The target, a putative AraC-type transcriptional regulator from Leptospira: MDLLSDILFSAGWKNDLLSKGQIFQSFGFHFPCERSGGFHVVTQGSCYARIGKQIIPLQKGDLLFITRGVHHELLSDPKAKVVTIERFLHEKNNQKIDQNPVTTFVSVRYEVPDGPVHPLLLELPDYILIPYASIQKHHSLEDFIQILSKELELNLGTDLIVQRLTDIMLYYMIRIWLQQEENSPVGWIKAFHDKTVLYALEKLHNAFSKEWTIESLAKETGVSRANLANKFRDVLGIPPMEYLAKLRMEKAKQLFQKGNMGLEEIAQNVGYASAFSFSKAYKRIYGNSPSREWKRVI

The starting minibinder, 75 residues long: MSDAEVLRAVRRFLRWFPAFFRSFVREFRLDGGTRPLAVFYVRFPGMRLKLTLYPDGQIVVVPDRDSDLRARRLR

Here is the predicted structure of the unmutated complex.
């Protein structure tokens, strides 16, 4: 599995709400996102998003991605107040007599698991605005938005389709963000734009159970041992073999959550000789054994 | 789906409305002369809702139309 797909799969973001709102009057809606992220797409009309002190205009076709823990509002105009549904129902609005909505938007919410967050995902801004012009460059994203809107109105069971479509949408949005940030001076964004480090990371992710040394990894990447170690540290802030150890422990936790393997089998599958050697390495890195920290989520 | 389950789903979506959960119409049709203020199509895993908000203060909630009905009738 490529590096980006592996990071996003391990993050475990899962769709828990899909909605389409057709609004026929002025509005102000609050979206709490303490343990969630998500996106809004304007499919008809226009609106504004308020995030902290910022007011962001949203035109038809614009996509606004909200990262984990960022509460925000959607507003019909910059001065609209956020109101209760009771007050919304009592406000007189006879200005638009036809049946066309003032604004239509599609919203997707992802529940984000508690626990360690991959460093790449910690570099996410509070929001990512993808203007319609940028979406048009990614024809598949535009098509998925239309399909997702249709799945809301279908009478057949669509739970799996919605889950897969929203997974695809998340991957597209993160990929677009990485392309927008290609000149980042340091961090995980920089790793995606350094051919030597990216190739080394892909080798480790594709074969994390293999007996890697700094020598064998340097040989695979076509650079010296010293060059690889320096580049890896400069870009990612840790040595390659420390990264591999952490990767193996993340993979082991994923196998544990599946619930069909014991710790001995898990340890061997991720490249450790025994559950003892695995637990010792885990404790050295994280301060506690896996048995004290790991819980199965059913 | 029970009224309690519908109410919980509506509350989960409309977090600001505890006072409305006791007296909403599960399904109510208005003939052609009344315009809605808003329509929400909502999907959670395993559940769908359509909420129509009217000027008279009525919220019409239509749970799941077709695809999940067969599974629920068997419980």
């Amino acid at each position: 599995m490529d590096l980006l797909s592996d990071i996003l799969f391990s993050a475990g973001w899962k769709n828990d709400l899909l909605s389409k709102g057709q609004i026929f009057q002025s509005f102000g809606f609050h979206f709490p996102c303490e343990r969630s992220g998500g996106f809004h797409v304007v499919t008809q009309g226009s609106c504004y998003a308020r995030i902290g002190k910022q007011i962001i205009p949203l035109q038809k076709g614009d996509l606004l991605f909200i990262t984990r823990g960022v509460h925000h509002e959607l507003l019909s105009d910059p001065k609209a107040k956020v109101v209760t549904i009771e007050r919304f129902l009592h406000e007189k609005n006879n200005q638009k007599i036809d049946q066309n909505p003032v604004t239509t938007f599609v919203s997707v919410r992802y529940e984000v698991p508690d626990g360690p967050v991959h460093p790449l995902l910690l570099e996410l801004p509070d929001y990512i605005l993808i203007p319609y012009a940028s979406i048009q460059k990614h024809h598949s994203l535009e098509d998925f938005i239309q399909i997702l809107s249709k799945e809301l109105e279908l009478n057949l069971g669509t739970d799996l389709i919605v889950q897969r479509l929203t997974d695809i949408m998340l991957y597209y949005m993160i990929r677009i963000w990485l392309q927008q940030e290609e000149n980042s001076p340091v961090g995980w964004i920089k790793a995606f734009h350094d051919k030597t480090v990216l190739y080394a990371l892909e080798k480790l992710h594709n074969a994390f159970s293999k007996e890697w040394t700094i020598e064998s990894l340097a040989k695979e990447t076509g650079v010296s041992r010293a060059n690889l170690a320096n580049k890896f540290r400069d870009v990612l802030g840790i040595p390659p073999m420390e990264y591999l150890a952490k990767l193996r422990m993340e993979k082991a936790k994923q196998l544990f959550q599946k619930g069909n393997m014991g710790l001995e089998e898990i340890a061997q599958n991720v490249g450790y000789a025994s559950a003892f050697s695995f637990s010792k390495a885990y404790k050295r890195i994280y301060g506690n054994s896996p048995s004290r920290e790991w819980k199965r989520v059913i | 789906m029970s009224d309690a389950e519908v109410l919980r789903a509506v509350r989960r979506f409309l977090r600001w409305f505890p006072a409305f959960f006791r007296s909403f119409v599960r399904e109510f049709r208005l003939d052609g002369g009344t315009r809605p203020l808003a329509v929400f199509y909502v999907r959670f895993p395993g559940m769908r809702l359509k909420l129509t908000l009217y000027p008279d203060g009525q919220i019409v909630v239509v749970p799941d139309r077709d695809s999940d009905l067969r599974a629920r009738r068997l419980r």

The site centres on a target strand running through Leu18, Lys20 and Gln22 toward Phe24, which the binder's first strand joins through backbone hydrogen bonds. Alongside it, the binder's first helix and its sheet cover target Leu17, Ile85, Phe88 and Leu89, while binder Arg43 and Arg48 reach a more polar patch around target Thr158. All structures and binding outcomes here are computed predictions, not measurements.

In trial 1, the W16F/V39T/D64F change is predicted to hurt binding. Binder Trp16 only grazed target His30, whereas Phe16 rests against target Phe31 and Arg109. Binder Thr39 keeps its backbone pairing with target Gln22 and adds another hydrogen bond there, while binder Phe64 hardly engages. The pose shifts, however, pulling the first strand off target Phe88, which may outweigh the gains.

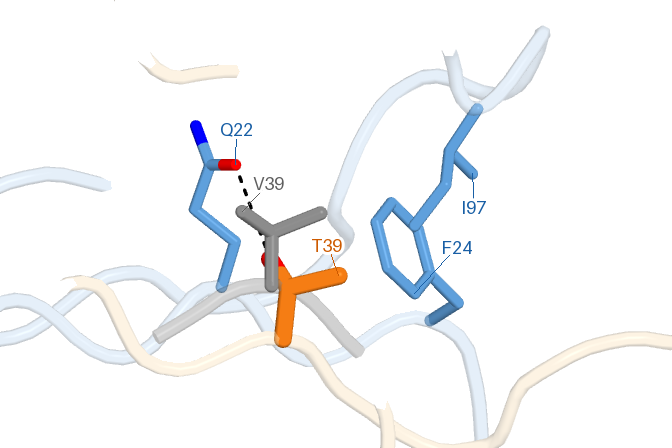
V39T beside target Gln22, Phe24 and Ile97, with the old side chain gray, the new one orange and target residues blue. Only one of the repeated predictions is pictured each time, with dashes for its possible hydrogen bonds; the text goes by what most predictions agree on, which may be fewer bonds.

As for F13Q/D66L in trial 2, the binder is expected to bind far worse. Binder Phe13 lay against target Leu17, while binder Asp66 had no lasting partner. The variant cannot be placed reliably, so the loss of that hydrophobic contact is only a plausible cause.

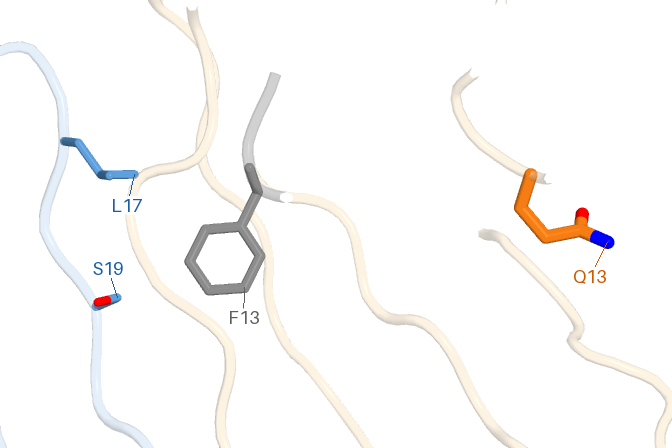
F13Q laid onto the earlier pose, near target Leu17 and Ser19.

For the L37R/F44K variant of trial 3, predicted affinity declines sharply, and no dependable pose emerges. Binder Leu37 sat against target Phe88 and Leu89, and binder Phe44 against target Leu17. Either swap could be costly, since both bring charge to a nonpolar surface.

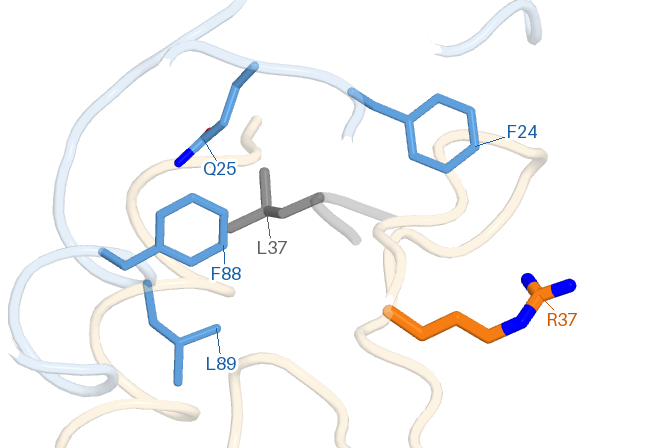
L37R laid onto the earlier pose, among target Phe24, Gln25, Phe88 and Leu89.

In trial 4, the F17L/V39T/Y41D change badly hurts modelled binding. Binder Phe17 had covered target Ile85, and binder Tyr41 had paired with target Lys20. Aspartate is a poor strand former and may undermine that pairing, but the new complex is too uncertain to tell.

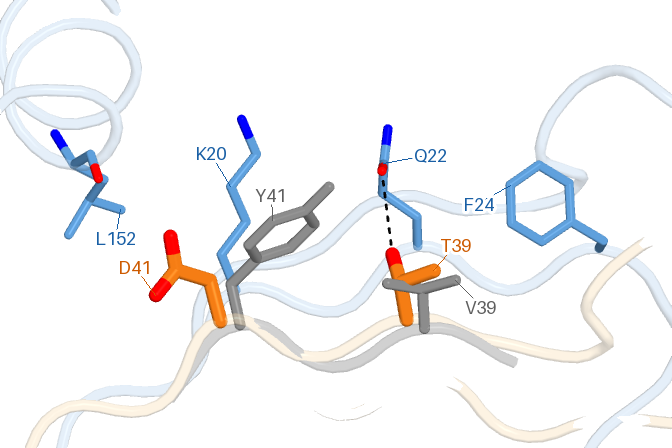
Y41D and V39T with target Lys20, Gln22, Phe24 and Leu152.

As for F20E/P45L in trial 5, the binder ends up with weaker predicted binding. Binder residue 20 gives up its packing against target Glu86, where a glutamate could be repelled, and binder Leu45 only brushes target Asp16, on which the proline rested. The first strand again slips off target Phe88.

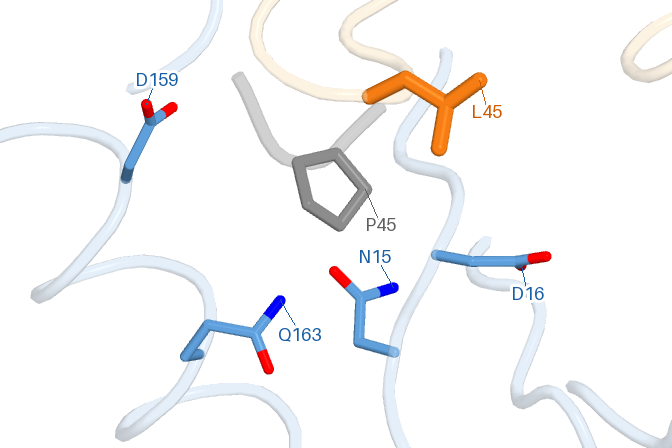
P45L with target Asn15, Asp16, Asp159 and Gln163.

For the W16F/F44L variant of trial 6, computed affinity improves, and it replaces the starting design as the current lead. Binder Leu44 preserves the contact with target Leu17, while binder Phe16 loses even the tryptophan's faint touch on target His30. The pose shifts, bringing binder Asp3 and Val6 onto target His90. Similar shifts accompanied the losses in trials 1 and 5, so the contacts do not readily explain this gain.

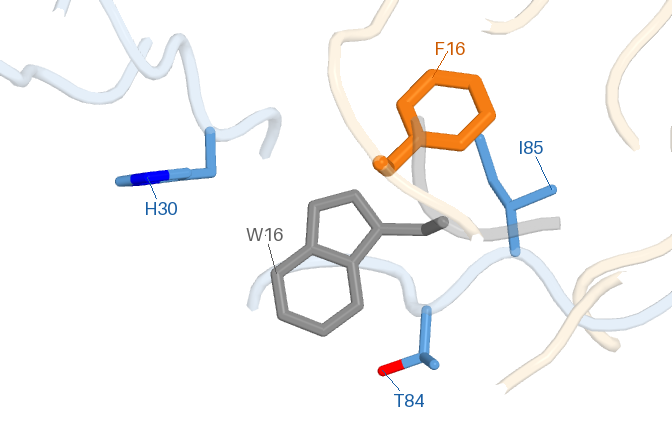
W16F with target His30, Thr84 and Ile85.

In trial 7, the S2T/F17L/A19S change is predicted to be neutral for binding and is not kept. Binder Leu17 retains target Ile85 and adds target Phe29 and Phe31, while binder Thr2 and Ser19 stay peripheral. Leucine seems tolerable here, which makes it a less likely culprit in trial 4.

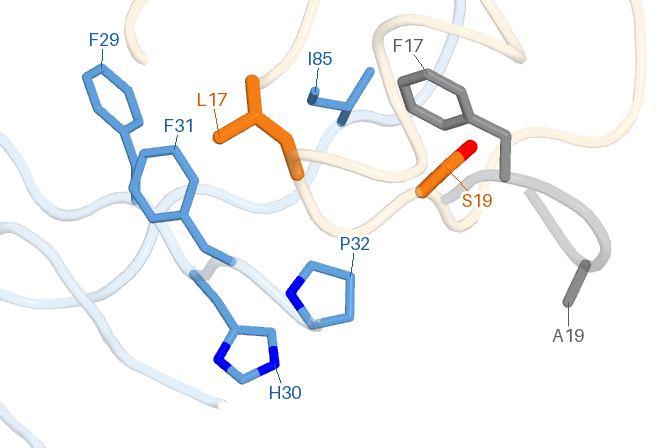
F17L and A19S with target Phe29, Phe31 and Ile85, the old binder laid onto the new pose.

As for F17W/I59W in trial 8, the binder is expected to bind far worse. Binder residue 17 moves from target Ile85 to target Leu17, and binder residue 59 loses its backbone hydrogen bonds to target Arg87 and Leu89. One or both indoles may be too bulky for the previous pose.

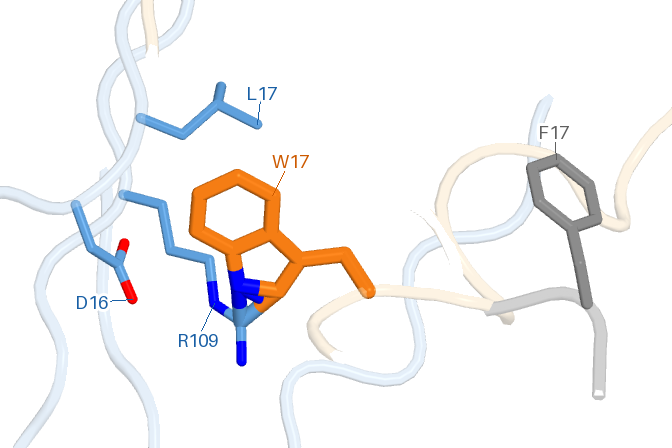
F17W with target Asp16, Leu17 and Arg109, the old binder laid onto the new pose.

For the P18G/A19S/F21V variant of trial 9, predicted affinity improves greatly, and all three swaps join the current lead. Binder Ser19, unlike the alanine, nestles against target Ile85 and hydrogen-bonds to its backbone. Binder Gly18 skims target His30 and Pro32, and binder Val21 lets go of target Phe88. The helix resettles, setting binder Phe16 against target His40 and binder Phe17 against target Phe31. The same serine found no partner in trial 7, so removing the rigid proline or the large ring may be what lets it reach.

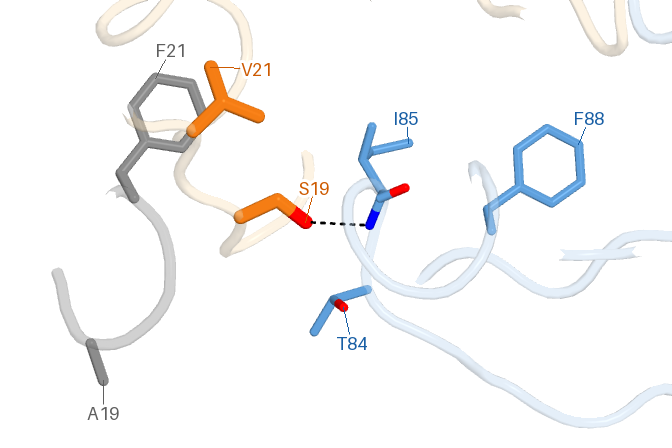
F21V and A19S with target Thr84, Ile85 and Phe88.

In trial 10, the F16H/R35Y/A38G change hurts computed binding. Binder Phe16 filled a pocket of target Leu17, Phe31, His40, Ser107 and Arg109, and the more polar histidine loses His40 and Ser107. Binder Gly38 lacks the methyl that met target Ile23, while binder Tyr35 trades target Gln95 through Ile97 for target Phe24 and Gln99. Looser packing is a reasonable explanation, though no swap is isolated.

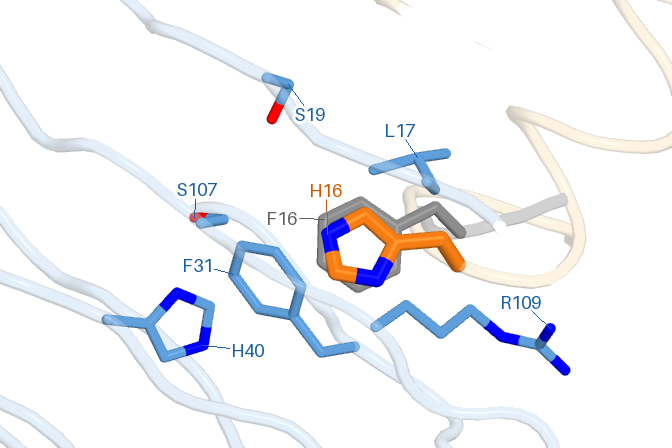
F16H among target Leu17, Phe31, His40, Ser107 and Arg109.

As for P36V/V39N/D56Y in trial 11, the binder ends up with much weaker modelled binding. Binder Val36 still meets target Phe24, binder Asn39 still pairs with target Gln22, and binder residue 56 remains marginal. These local contacts explain little. The cost may lie in the altered pose, where binder Phe17 and Ser19 no longer lean on target Ile85.

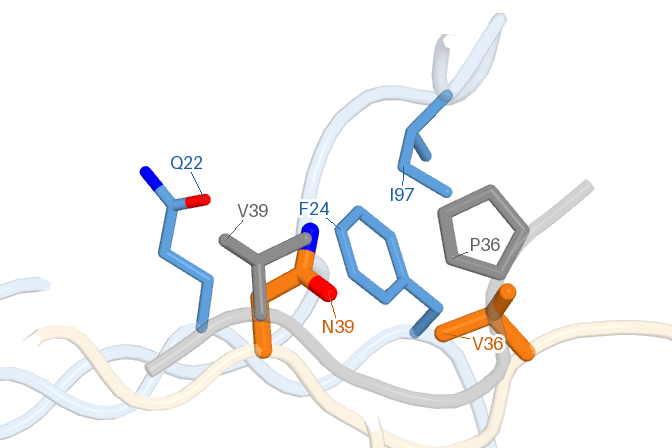
V39N and P36V with target Gln22, Phe24 and Ile97.

For the F17S/P45H variant of trial 12, expected affinity declines steeply. Binder Phe17 bridged target Phe29, Phe31 and Ile85, whereas serine merely grazes target His30, and binder His45 loosens the contact with target Asp16. Binder Phe16 also loses much of its pocket, suggesting that a small polar neighbour cannot keep the helix seated.

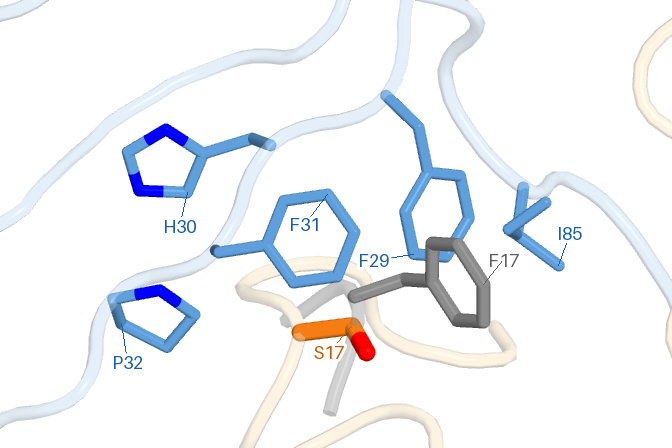
F17S with target Phe29, His30, Phe31 and Ile85.

In trial 13, the A38P/L44A/R48A change is predicted to hurt binding severely. Binder residue 38 moves from target Ile23 to Phe88, and the backbone bond between binder Leu37 and target Phe24 breaks, perhaps because proline distorts the strand. Binder Ala44 no longer reaches target Leu17, and binder Ala48 forfeits hydrogen bonds to target Glu153, Leu154 and Asn155. Any of these could matter.

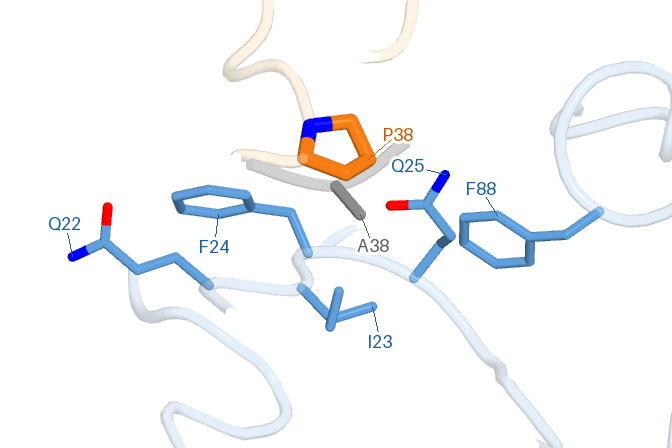
A38P with target Gln22, Ile23, Phe24 and Phe88.

As for V42I/R43G/R48K in trial 14, the binder is expected to bind worse. Binder Gly43 keeps the backbone pairing with target Leu18 but loses the arginine's hydrogen bonds to target Thr158 and the backbone of target Glu151 and Leu154. Binder Lys48 takes up those partners at the expense of target Glu153 and Asn155, while binder residue 42 stays at the fringe. One lysine apparently cannot do the work of both arginines.

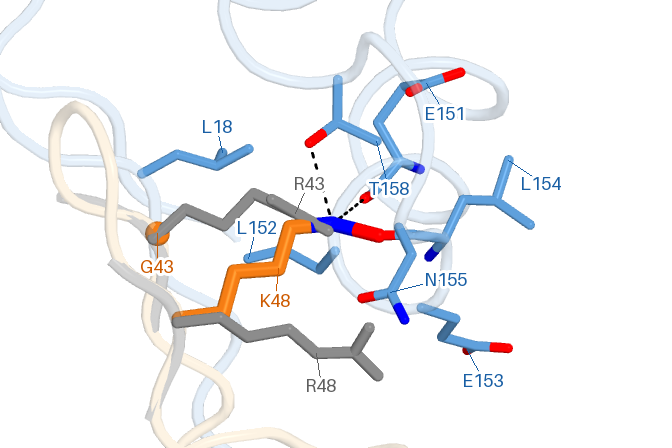
R43G and R48K with target Leu18, Glu151, Glu153, Leu154, Asn155 and Thr158.

The best design, predicted to bind far better than the start, comes from trial 9 and carries W16F/P18G/A19S/F21V/F44L: MSDAEVLRAVRRFLRFFGSFVRSFVREFRLDGGTRPLAVFYVRLPGMRLKLTLYPDGQIVVVPDRDSDLRARRLR

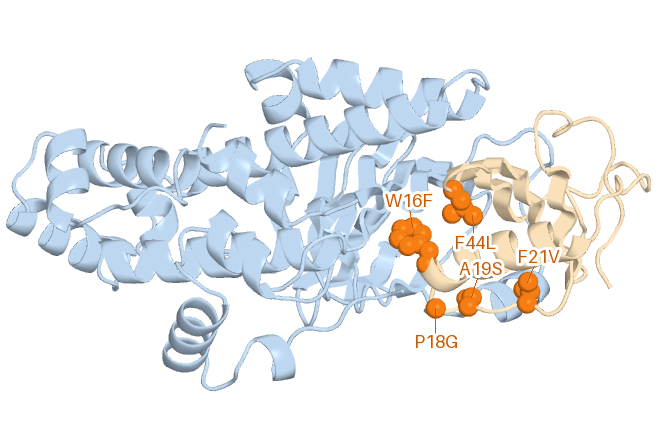
The final complex, with the target pale blue, the binder pale orange and side chains that differ from the start as orange spheres.

The predictions favor a binder whose residues 37 to 43 form a regular strand paired with target Leu18 through Phe24, flanked by hydrophobic side chains. On the binder, that means Phe13 and Leu44 over target Leu17, Phe16 in the pocket by target His40, phenylalanine or perhaps leucine at 17 against target Phe31 and Ile85, and Leu37 and Ile59 by target Leu89. They also favor binder Gly18, Ser19 and Val21 as a set, with Arg43 and Arg48 donating hydrogen bonds around target Leu154.

Because every trial combined swaps, the preferences at single positions are inferences. With that caution, the predictions argue against polar or charged replacements at the binder's hydrophobic positions, tryptophans at 17 and 59 together, and poor strand formers such as proline, glycine, aspartate or asparagine within the pairing strand.